# Reading an antibody interface, substitution by substitution

A phenylalanine stands out from a helix of our target, offering a broad nonpolar face among polar and charged neighbours. The target is a DNA polymerase beta domain protein region from Burkholderiales, and the binder is an antibody Fv.

Target sequence: MGMLDTEVSTAIQAFLVKARRVMPIERAFVYGSRARGDARPDSDVDVAVILPGTRGDLIETQRTLSNTAFDVLLETGQLVSPTPIWEEDWEHPEHYTNPRFIKNVRRDGIPV

Starting design: VH: EVKLQESGPSLVKPSQTLSLTCSVTGDSIEFDGWSWIRQFPGNRLEYMGFVGIKDRKNYNPSLKSRISITRDTSKNQYYLDLNSVTTEDTAVYYCANDTRGYWGQGTTVTVSS VL: DIELTQSPATLSVTPGNSVSISCRASQSIGEVLGLIVLFWYQQKSHESPRLLIKYANQLESGIPSRFSGSGSGTDFTLSINSVETEDLAVYFCQQMDPKGFTFGGGTKLEIK

Structure prediction before any mutation:
Amino acid sequence: MGMLDTEVSTAIQAFLVKARRVMPIERAFVYGSRARGDARPDSDVDVAVILPGTRGDLIETQRTLSNTAFDVLLETGQLVSPTPIWEEDWEHPEHYTNPRFIKNVRRDGIPV
Amino acid sequence: EVKLQESGPSLVKPSQTLSLTCSVTGDSIEFDGWSWIRQFPGNRLEYMGFVGIKDRKNYNPSLKSRISITRDTSKNQYYLDLNSVTTEDTAVYYCANDTRGYWGQGTTVTVSS
Amino acid sequence: DIELTQSPATLSVTPGNSVSISCRASQSIGEVLGLIVLFWYQQKSHESPRLLIKYANQLESGIPSRFSGSGSGTDFTLSINSVETEDLAVYFCQQMDPKGFTFGGGTKLEIK
């Protein structure tokens, strides 16, 4: 719950349960406006999803996460916006296309 | 493997309530949406509604006045109640999680005197 | 509600030839997370519907690659390359707008 209201927390839990059916997820973080505390009621829920190992197929992984997020939207009314980050990039942001993004999630992200 | 199984009466009289149960095995129903869909003679499919997370409901507007879809997570079941049935409600009734592609086998319900 | 109109109602084809089935929506099918919420199902005699295509163009796992989906806005197509005798079925499109889900009227594929 923490800084996140009950409806948002429910949607995040549903998203993670569903996503874990089809991929190993080590950790997840809420980031963006909801992590900073400046979200509007209609803001998306930005979720970084940490996957084990080295970088896999980004296109297919994003597609699977987007399909899952749509199910959650239908079932809760809340839009979750997922971003996959592999553990290798999470631990070594200097090799990621946008190192600042990972650094910001590490600094500001709310573990979920 | 997720499996869905419809159960309930095969014959219901006009003006009565049609009550069906869907039993789900292989996964918890708590974090999904669970649908009822019916198929009329002549193959036409009609989406009836779903019950979702925290009992969120979404009903077909044409049925909204007489439909109720509920769930019991402790039994891993969800239910259809359709009030005031007529012969036009004769159909095969399916329970489904349609975004995941899971459908029951269907149960034929005839509404007749 | 978004009405879906399928054409043709019945289609007769010789095995080995290709076919296309049209699904037209009364309103544009919008995108959520880059997903077009239109689905295609196959229903063989005395069976429940079987999911073929998710999100307009994503082939469901276990479905032969001769099936494909395309389209956006109001016009959608299911294509079957090199039809096989086992493809004898009725085919349905479905849209999943959060405000209401609807099915097309079906297209019966007959094998000559």
């Amino acid at each position: 719950m923490g800084m996140l209201d009950t409806e948002v927390s429910t949607a995040i839990q549903a998203f993670l349960v569903k996503a874990r059916r089809v991929m190993p997820i080590e950790r997840a973080f809420v980031y963006g406006s909801r992590a900073r505390g400046d979200a509007r009621p209609d803001s998306d829920v930005d979720v970084a999803v940490i996957l084990p190992g080295t970088r896999g197929d980004l296109i297919e992984t994003q597609r699977t996460l987007s399909n899952t997020a749509f199910d959650v939207l239908l079932e809760t009314g809340q839009l979750v916006s997922p971003t996959p980050i592999w553990e290798e990039d999470w631990e070594h942001p200097e090799h990621y296309t946008n190192p600042r993004f990972i650094k910001n999630v590490r600094r500001d992200g709310i573990p979920v | 493997e997720v499996k869905l199984q419809e159960s309930g009466p095969s014959l219901v009289k006009p003006s009565q309530t049609l009550s069906l149960t869907c039993s789900v095995t292989g996964d918890s129903i708590e974090f999904d949406g669970w649908s009822w869909i019916r198929q009329f003679p002549g193959n036409r499919l009609e989406y009836m509604g779903f019950v979702g997370i925290k009992d969120r409901k979404n009903y077909n507007p044409s049925l909204k006045s007489r439909i109720s879809i509920t769930r019991d997570t402790s039994k891993n079941q969800y239910y259809l109640d359709l009030n005031s049935v007529t012969t036009e409600d004769t159909a095969v009734y399916y329970c489904a999680n349609d975004t995941r592609g899971y459908w029951g086998q269907g149960t034929t319900v005839t509404v007749s005197s | 509600d978004i009405e879906l109109t399928q054409s043709p109602a019945t289609l007769s084809v010789t095995p080995g030839n290709s076919v296309s089935i049209s699904c037209r929506a009364s309103q544009s099918i919008g995108e959520v997370l880059g997903l077009i919420v239109l689905f295609w199902y196959q229903q063989k005699s005395h069976e429940s519907p079987r999911l073929l295509i998710k999100y307009a163009n994503q082939l469901e796992s276990g479905i032969p690659s001769r099936f494909s989906g395309s389209g956006s806005g109001t016009d959608f197509t299911l294509s079957i390359n090199s039809v096989e005798t086992e493809d004898l079925a009725v085919y349905f499109c479905q849209q999943m707008d959060p405000k209401g889900f609807t099915f097309g009227g079906g297209t019966k594929l007959e094998i000559k």

Numbering runs sequentially along each chain rather than following an antibody scheme. Every structure and every shift in binding described here comes from computation, with no measurement to confirm it.

That phenylalanine is target Phe70. At the start, the light chain surrounds it, while the heavy chain reaches target Lys18, Arg21 and the stretch from Asp71 to Thr76. Each design is built from the best so far, the incumbent, and compared with it.

## 1. Heavy-chain 50 and light-chain 32

Q: What follows from heavy-chain Phe50Arg in CDR-H2 together with light-chain Val32Ile in CDR-L1?

A: The modelled interface improves, and this design becomes the incumbent. Arg50 keeps the phenylalanine's packing on target Leu74 and adds a salt bridge to Glu75. Ile32, like the valine, rests on target Phe70. Charge pairing or fuller packing could be responsible, but the substitutions arrive together.

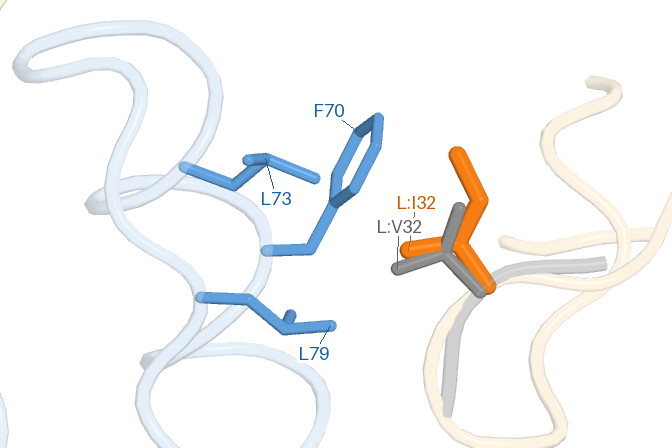
Light-chain Val32Ile near target Phe70, Leu73 and Leu79, with the old side chain gray, the new one orange and target residues blue. Only one of the repeated predictions is pictured each time, with dashes for its possible hydrogen bonds; a bond that most other predictions lack is treated as absent in the text.

## 2. Heavy-chain 99

Q: How does CDR-H3 take heavy-chain Thr99Pro?

A: The substitution is predicted to be neutral, so the incumbent stays. Threonine packs against target Asp71 and hydrogen-bonds to it. Proline cannot make that bond but touches both Asp71 and Phe70, which may compensate.

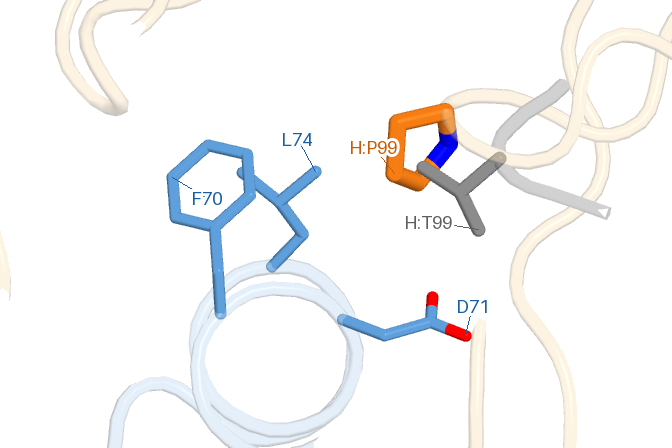
Heavy-chain Thr99Pro with target Phe70, Asp71 and Leu74.

## 3. Light-chain 39

Q: What does light-chain Phe39Leu do in CDR-L1?

A: It is predicted to destabilize the complex. The phenylalanine only grazes target Phe70, and leucine has no lasting target contact. So faint a touch hardly explains the result; the ring may also support neighbouring binder residues.

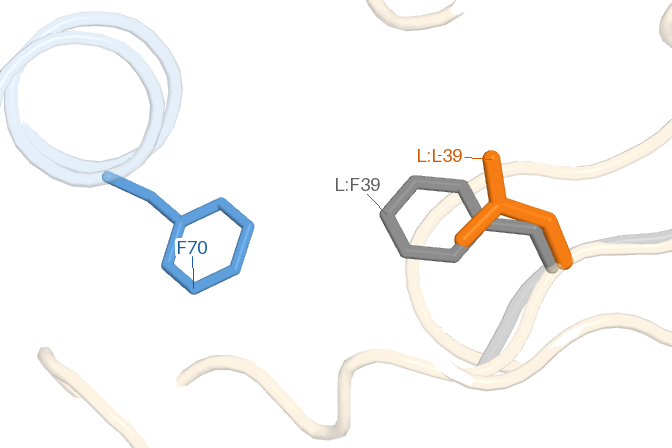
Light-chain Phe39Leu with target Phe70.

## 4. Heavy-chain 50

Q: Suppose we make heavy-chain Arg50Ile?

A: The modelled interface holds level, and arginine stays. Isoleucine gives up the salt bridge to target Glu75 and only brushes Leu74, while new backbone hydrogen bonds appear elsewhere. The salt bridge therefore seems dispensable.

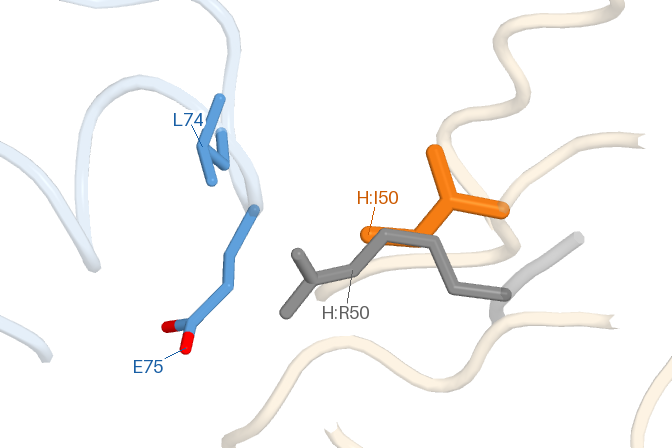
Heavy-chain Arg50Ile with target Leu74 and Glu75.

## 5. Heavy-chain 50 and light-chain 58

Q: What about heavy-chain Arg50Phe with light-chain Gln58Asn in CDR-L2?

A: The modelled interface deteriorates sharply. Phe50 lies against target Glu75, without the salt bridge or the Leu74 packing. Gln58 packs on target Arg63 and hydrogen-bonds to Asn67, whereas the shorter asparagine scarcely reaches Arg63. Since position 50 tolerates isoleucine, the lost reach is a reasonable suspect, though neither substitution is isolated.

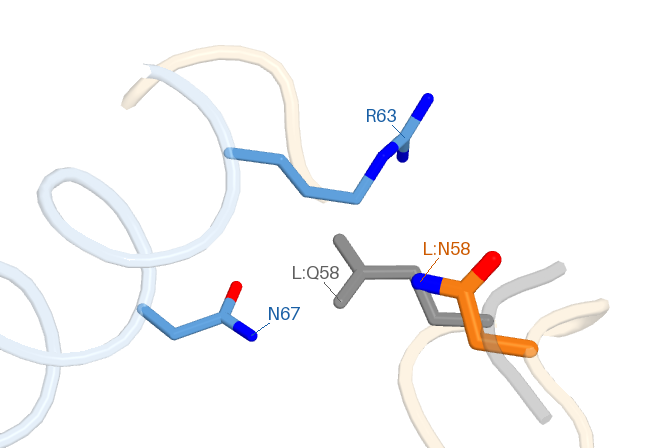
Light-chain Gln58Asn with target Arg63 and Asn67.

## 6. Heavy-chain 99

Q: How does heavy-chain Thr99His fare?

A: The prediction is that it is deleterious. Histidine keeps the hydrogen bond to target Asp71 and adds packing on Leu74, but heavy-chain Asp32 loses its salt bridge to target Arg21. With compact proline tolerated here, the larger ring may be disturbing its surroundings.

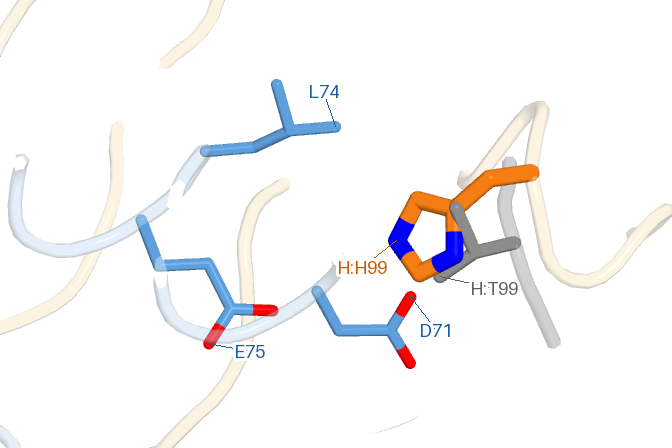
Heavy-chain Thr99His with target Asp71, Leu74 and Glu75.

## 7. Light-chain 55

Q: What happens with light-chain Tyr55Thr in CDR-L2?

A: The modelled interface deteriorates. Tyrosine packs on target Asn67 and Phe70 and hydrogen-bonds to the Asn67 backbone, while threonine just skims Asn67. It offers a hydroxyl too, but probably lacks the necessary reach and surface.

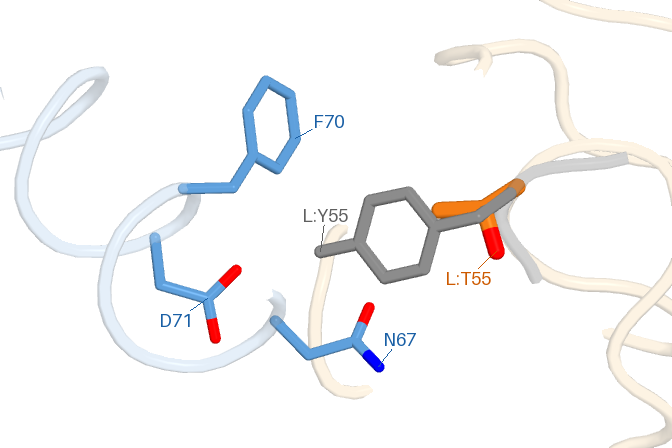
Light-chain Tyr55Thr with target Asn67, Phe70 and Asp71.

## 8. Light-chain 55

Q: And light-chain Tyr55Lys?

A: This is predicted to be strongly deleterious. No reliable bound arrangement emerges, so we cannot read lysine's contacts. Considering threonine as well, we may infer that neither polarity nor length replaces a flat ring against target Asn67 and Phe70.

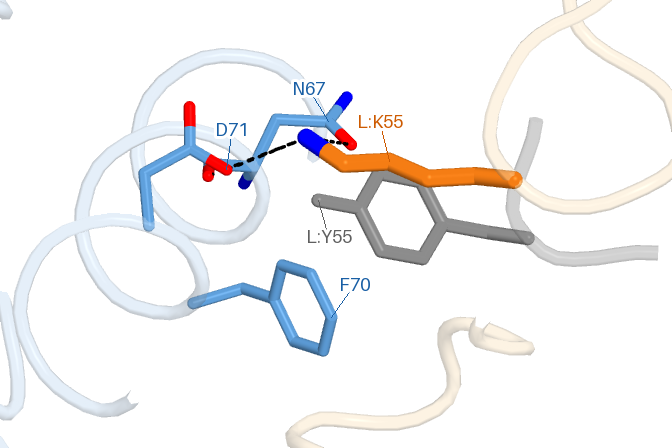
Light-chain Tyr55Lys with target Asn67, Phe70 and Asp71.

## 9. Light-chain 35

Q: Where does light-chain Leu35Gln in CDR-L1 leave us?

A: Predicted stability is about the same, and leucine is retained. Its packing on target Ser66 gives way to glancing contacts with Arg63, Ser66 and Asn67. This polar patch appears to accept either kind of side chain.

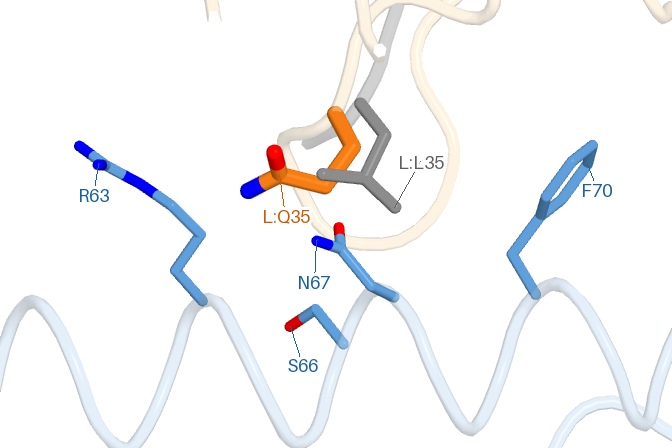
Light-chain Leu35Gln with target Arg63, Ser66, Asn67 and Phe70.

## 10. Light-chain 37

Q: What comes of light-chain Val37Met, in the same loop?

A: It is predicted to destabilize the complex severely. Both residues pack on target Phe70, so the contacts leave the loss unexplained. Perhaps the space suits a short, branched side chain better than a long, flexible one.

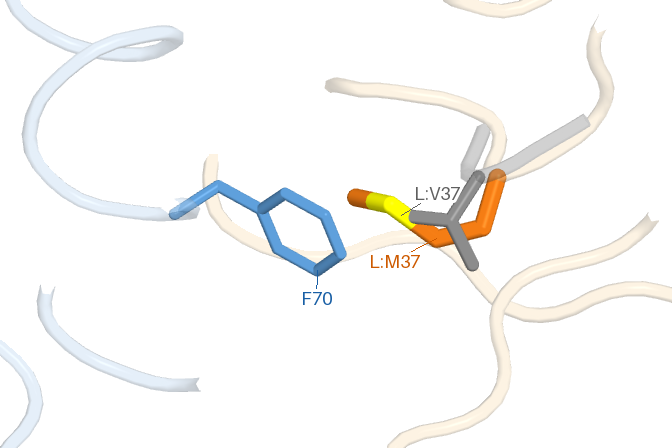
Light-chain Val37Met with target Phe70.

## 11. Heavy-chain 56 and light-chain 55

Q: How do heavy-chain Arg56Gln in CDR-H2 and light-chain Tyr55Ile behave together?

A: The modelled interface deteriorates greatly. In the incumbent, Arg56 packs on target Thr76, and Tyr55 on Asn67 and Phe70; the new design has no dependable placement. Losing the tyrosine could suffice, given its other replacements, so we cannot judge glutamine separately.

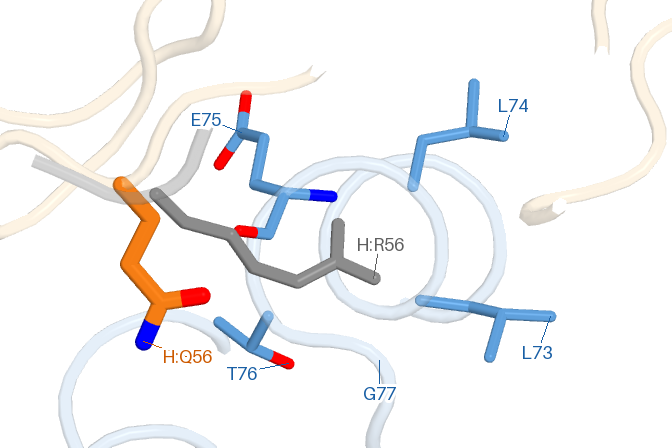
Heavy-chain Arg56Gln with target Leu73 through Gly77.

## 12. Heavy-chain 32

Q: What if heavy-chain Asp32Lys reverses a charge in CDR-H1?

A: The substitution is predicted to be deleterious. Aspartate forms salt bridges with target Lys18 and Arg21, though it sits near the like-charged Glu75. Lysine makes only faint contact with Lys18 and Glu75, and heavy-chain Asp27 loses its bridge to Arg21. The two basic target residues plausibly repel the added positive charge.

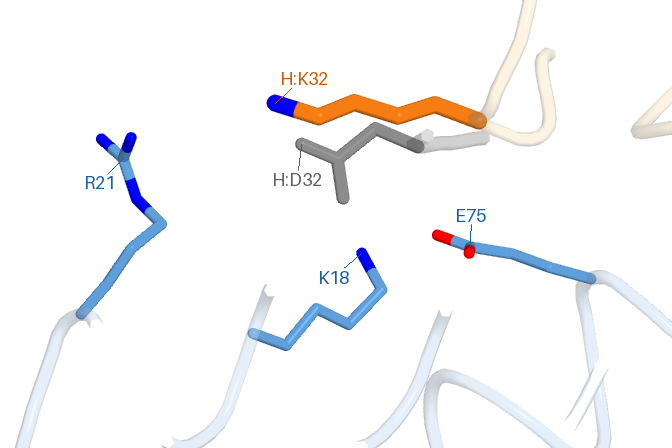
Heavy-chain Asp32Lys with target Lys18, Arg21 and Glu75.

## 13. Light-chain 54

Q: What is the effect of light-chain Lys54Ser, in the framework?

A: A neutral one is predicted, and the incumbent stands. Lysine grazes target Asn67, and serine makes no consistent contact. This peripheral side chain seems to contribute little.

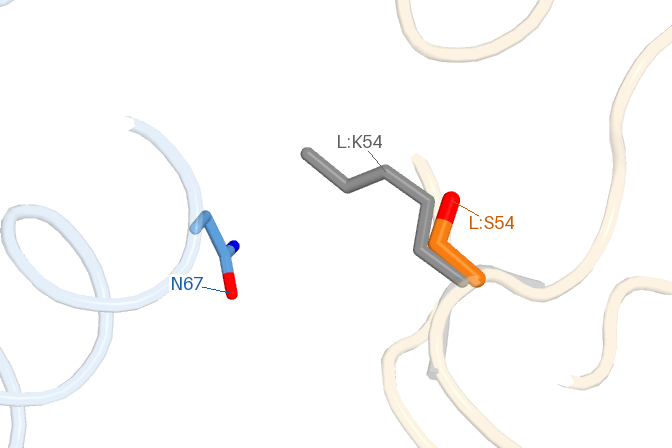
Light-chain Lys54Ser with target Asn67.

## 14. Heavy-chain 56

Q: What does heavy-chain Arg56Tyr bring?

A: It is predicted to stabilize the complex and gives us a new incumbent. Arginine packs only on target Thr76, whereas tyrosine covers Glu75, Thr76 and Gly77. A flat ring probably suits this helix end, where glycine leaves the backbone accessible. Heavy-chain Ile53 also gains a backbone hydrogen bond to target Glu75, although heavy-chain Asp32 loses its bridge to Arg21.

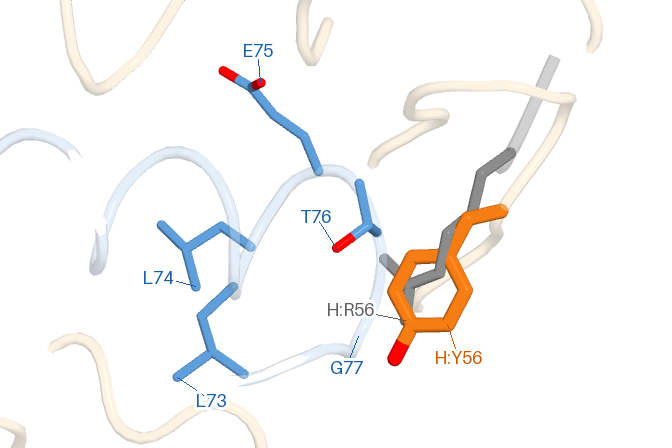
Heavy-chain Arg56Tyr with target Leu73 through Gly77.

## 15. Heavy-chain 32

Q: What do we get from heavy-chain Asp32Phe?

A: The substitution is predicted to be beneficial and is carried forward. Aspartate's remaining salt bridge, to target Lys18, gives way to packing on Lys18 and Arg21, and the like-charge clash with Glu75 disappears. Lysine and arginine have long hydrocarbon stems that a ring can lie against. Amid mixed charges, an uncharged ring may thus serve better than aspartate or lysine.

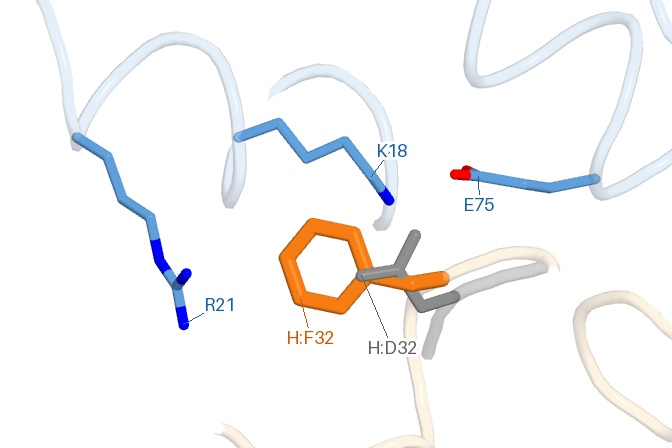
Heavy-chain Asp32Phe with target Lys18, Arg21 and Glu75.

## 16. Heavy-chain 32 and 52

Q: How does heavy-chain Phe32His fare alongside heavy-chain Gly52Arg in CDR-H2?

A: The modelled interface is essentially no better or worse, so neither is kept. His32 trades packing on target Lys18 and Arg21 for a backbone hydrogen bond with Glu75. Where glycine hardly meets Glu75, Arg52 packs on it and hydrogen-bonds to the backbone of Glu75 and Thr76. CDR-H1 meanwhile loses a salt bridge and other backbone bonds, so gains and losses may cancel.

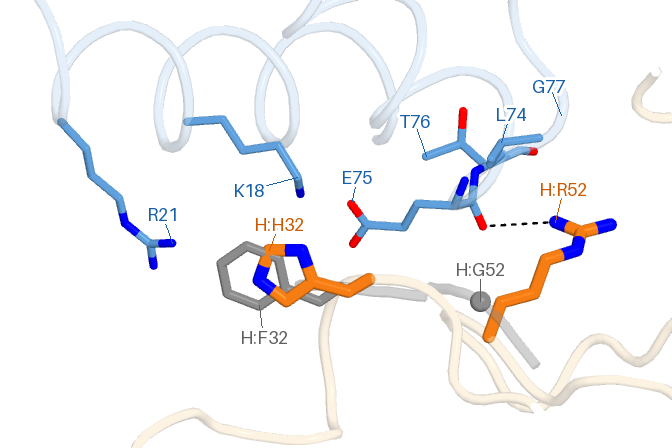
Heavy-chain Phe32His and Gly52Arg with target Lys18, Arg21 and Leu74 through Gly77.

## What this target asks of a binder

The best design is the fifteenth, carrying heavy-chain Asp32Phe, Phe50Arg and Arg56Tyr with light-chain Val32Ile. Its modelled interface is confidently placed and greatly improved over the start.

Final design: VH: EVKLQESGPSLVKPSQTLSLTCSVTGDSIEFFGWSWIRQFPGNRLEYMGRVGIKDYKNYNPSLKSRISITRDTSKNQYYLDLNSVTTEDTAVYYCANDTRGYWGQGTTVTVSS VL: DIELTQSPATLSVTPGNSVSISCRASQSIGEILGLIVLFWYQQKSHESPRLLIKYANQLESGIPSRFSGSGSGTDFTLSINSVETEDLAVYFCQQMDPKGFTFGGGTKLEIK

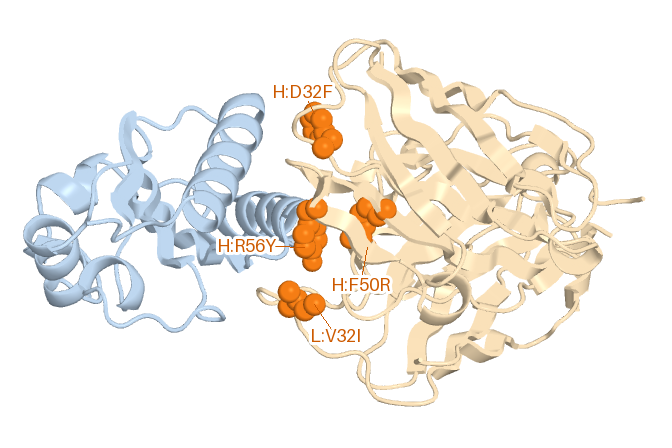
The whole final complex, with the target pale blue, the binder pale orange and side chains that differ from the start as orange spheres.

Around target Phe70, the predictions favor keeping light-chain Tyr55, Val37 and Phe39, with a branched nonpolar residue at light-chain 32. Light-chain Gln58, reaching target Arg63 and Asn67, also looks worth keeping, though it is only tested in a pair.

On the heavy chain, they favor aromatic packing: tyrosine at 56 over target Glu75 to Gly77, and phenylalanine at 32 against target Lys18 and Arg21. Heavy-chain 50 accepts arginine or isoleucine, and heavy-chain 99 compact threonine or proline. Light-chain 35 and 54 appear permissive.

The predictions argue against lysine at heavy-chain 32, histidine at heavy-chain 99, methionine at light-chain 37, and giving up the aromatic ring at light-chain 39 or 55.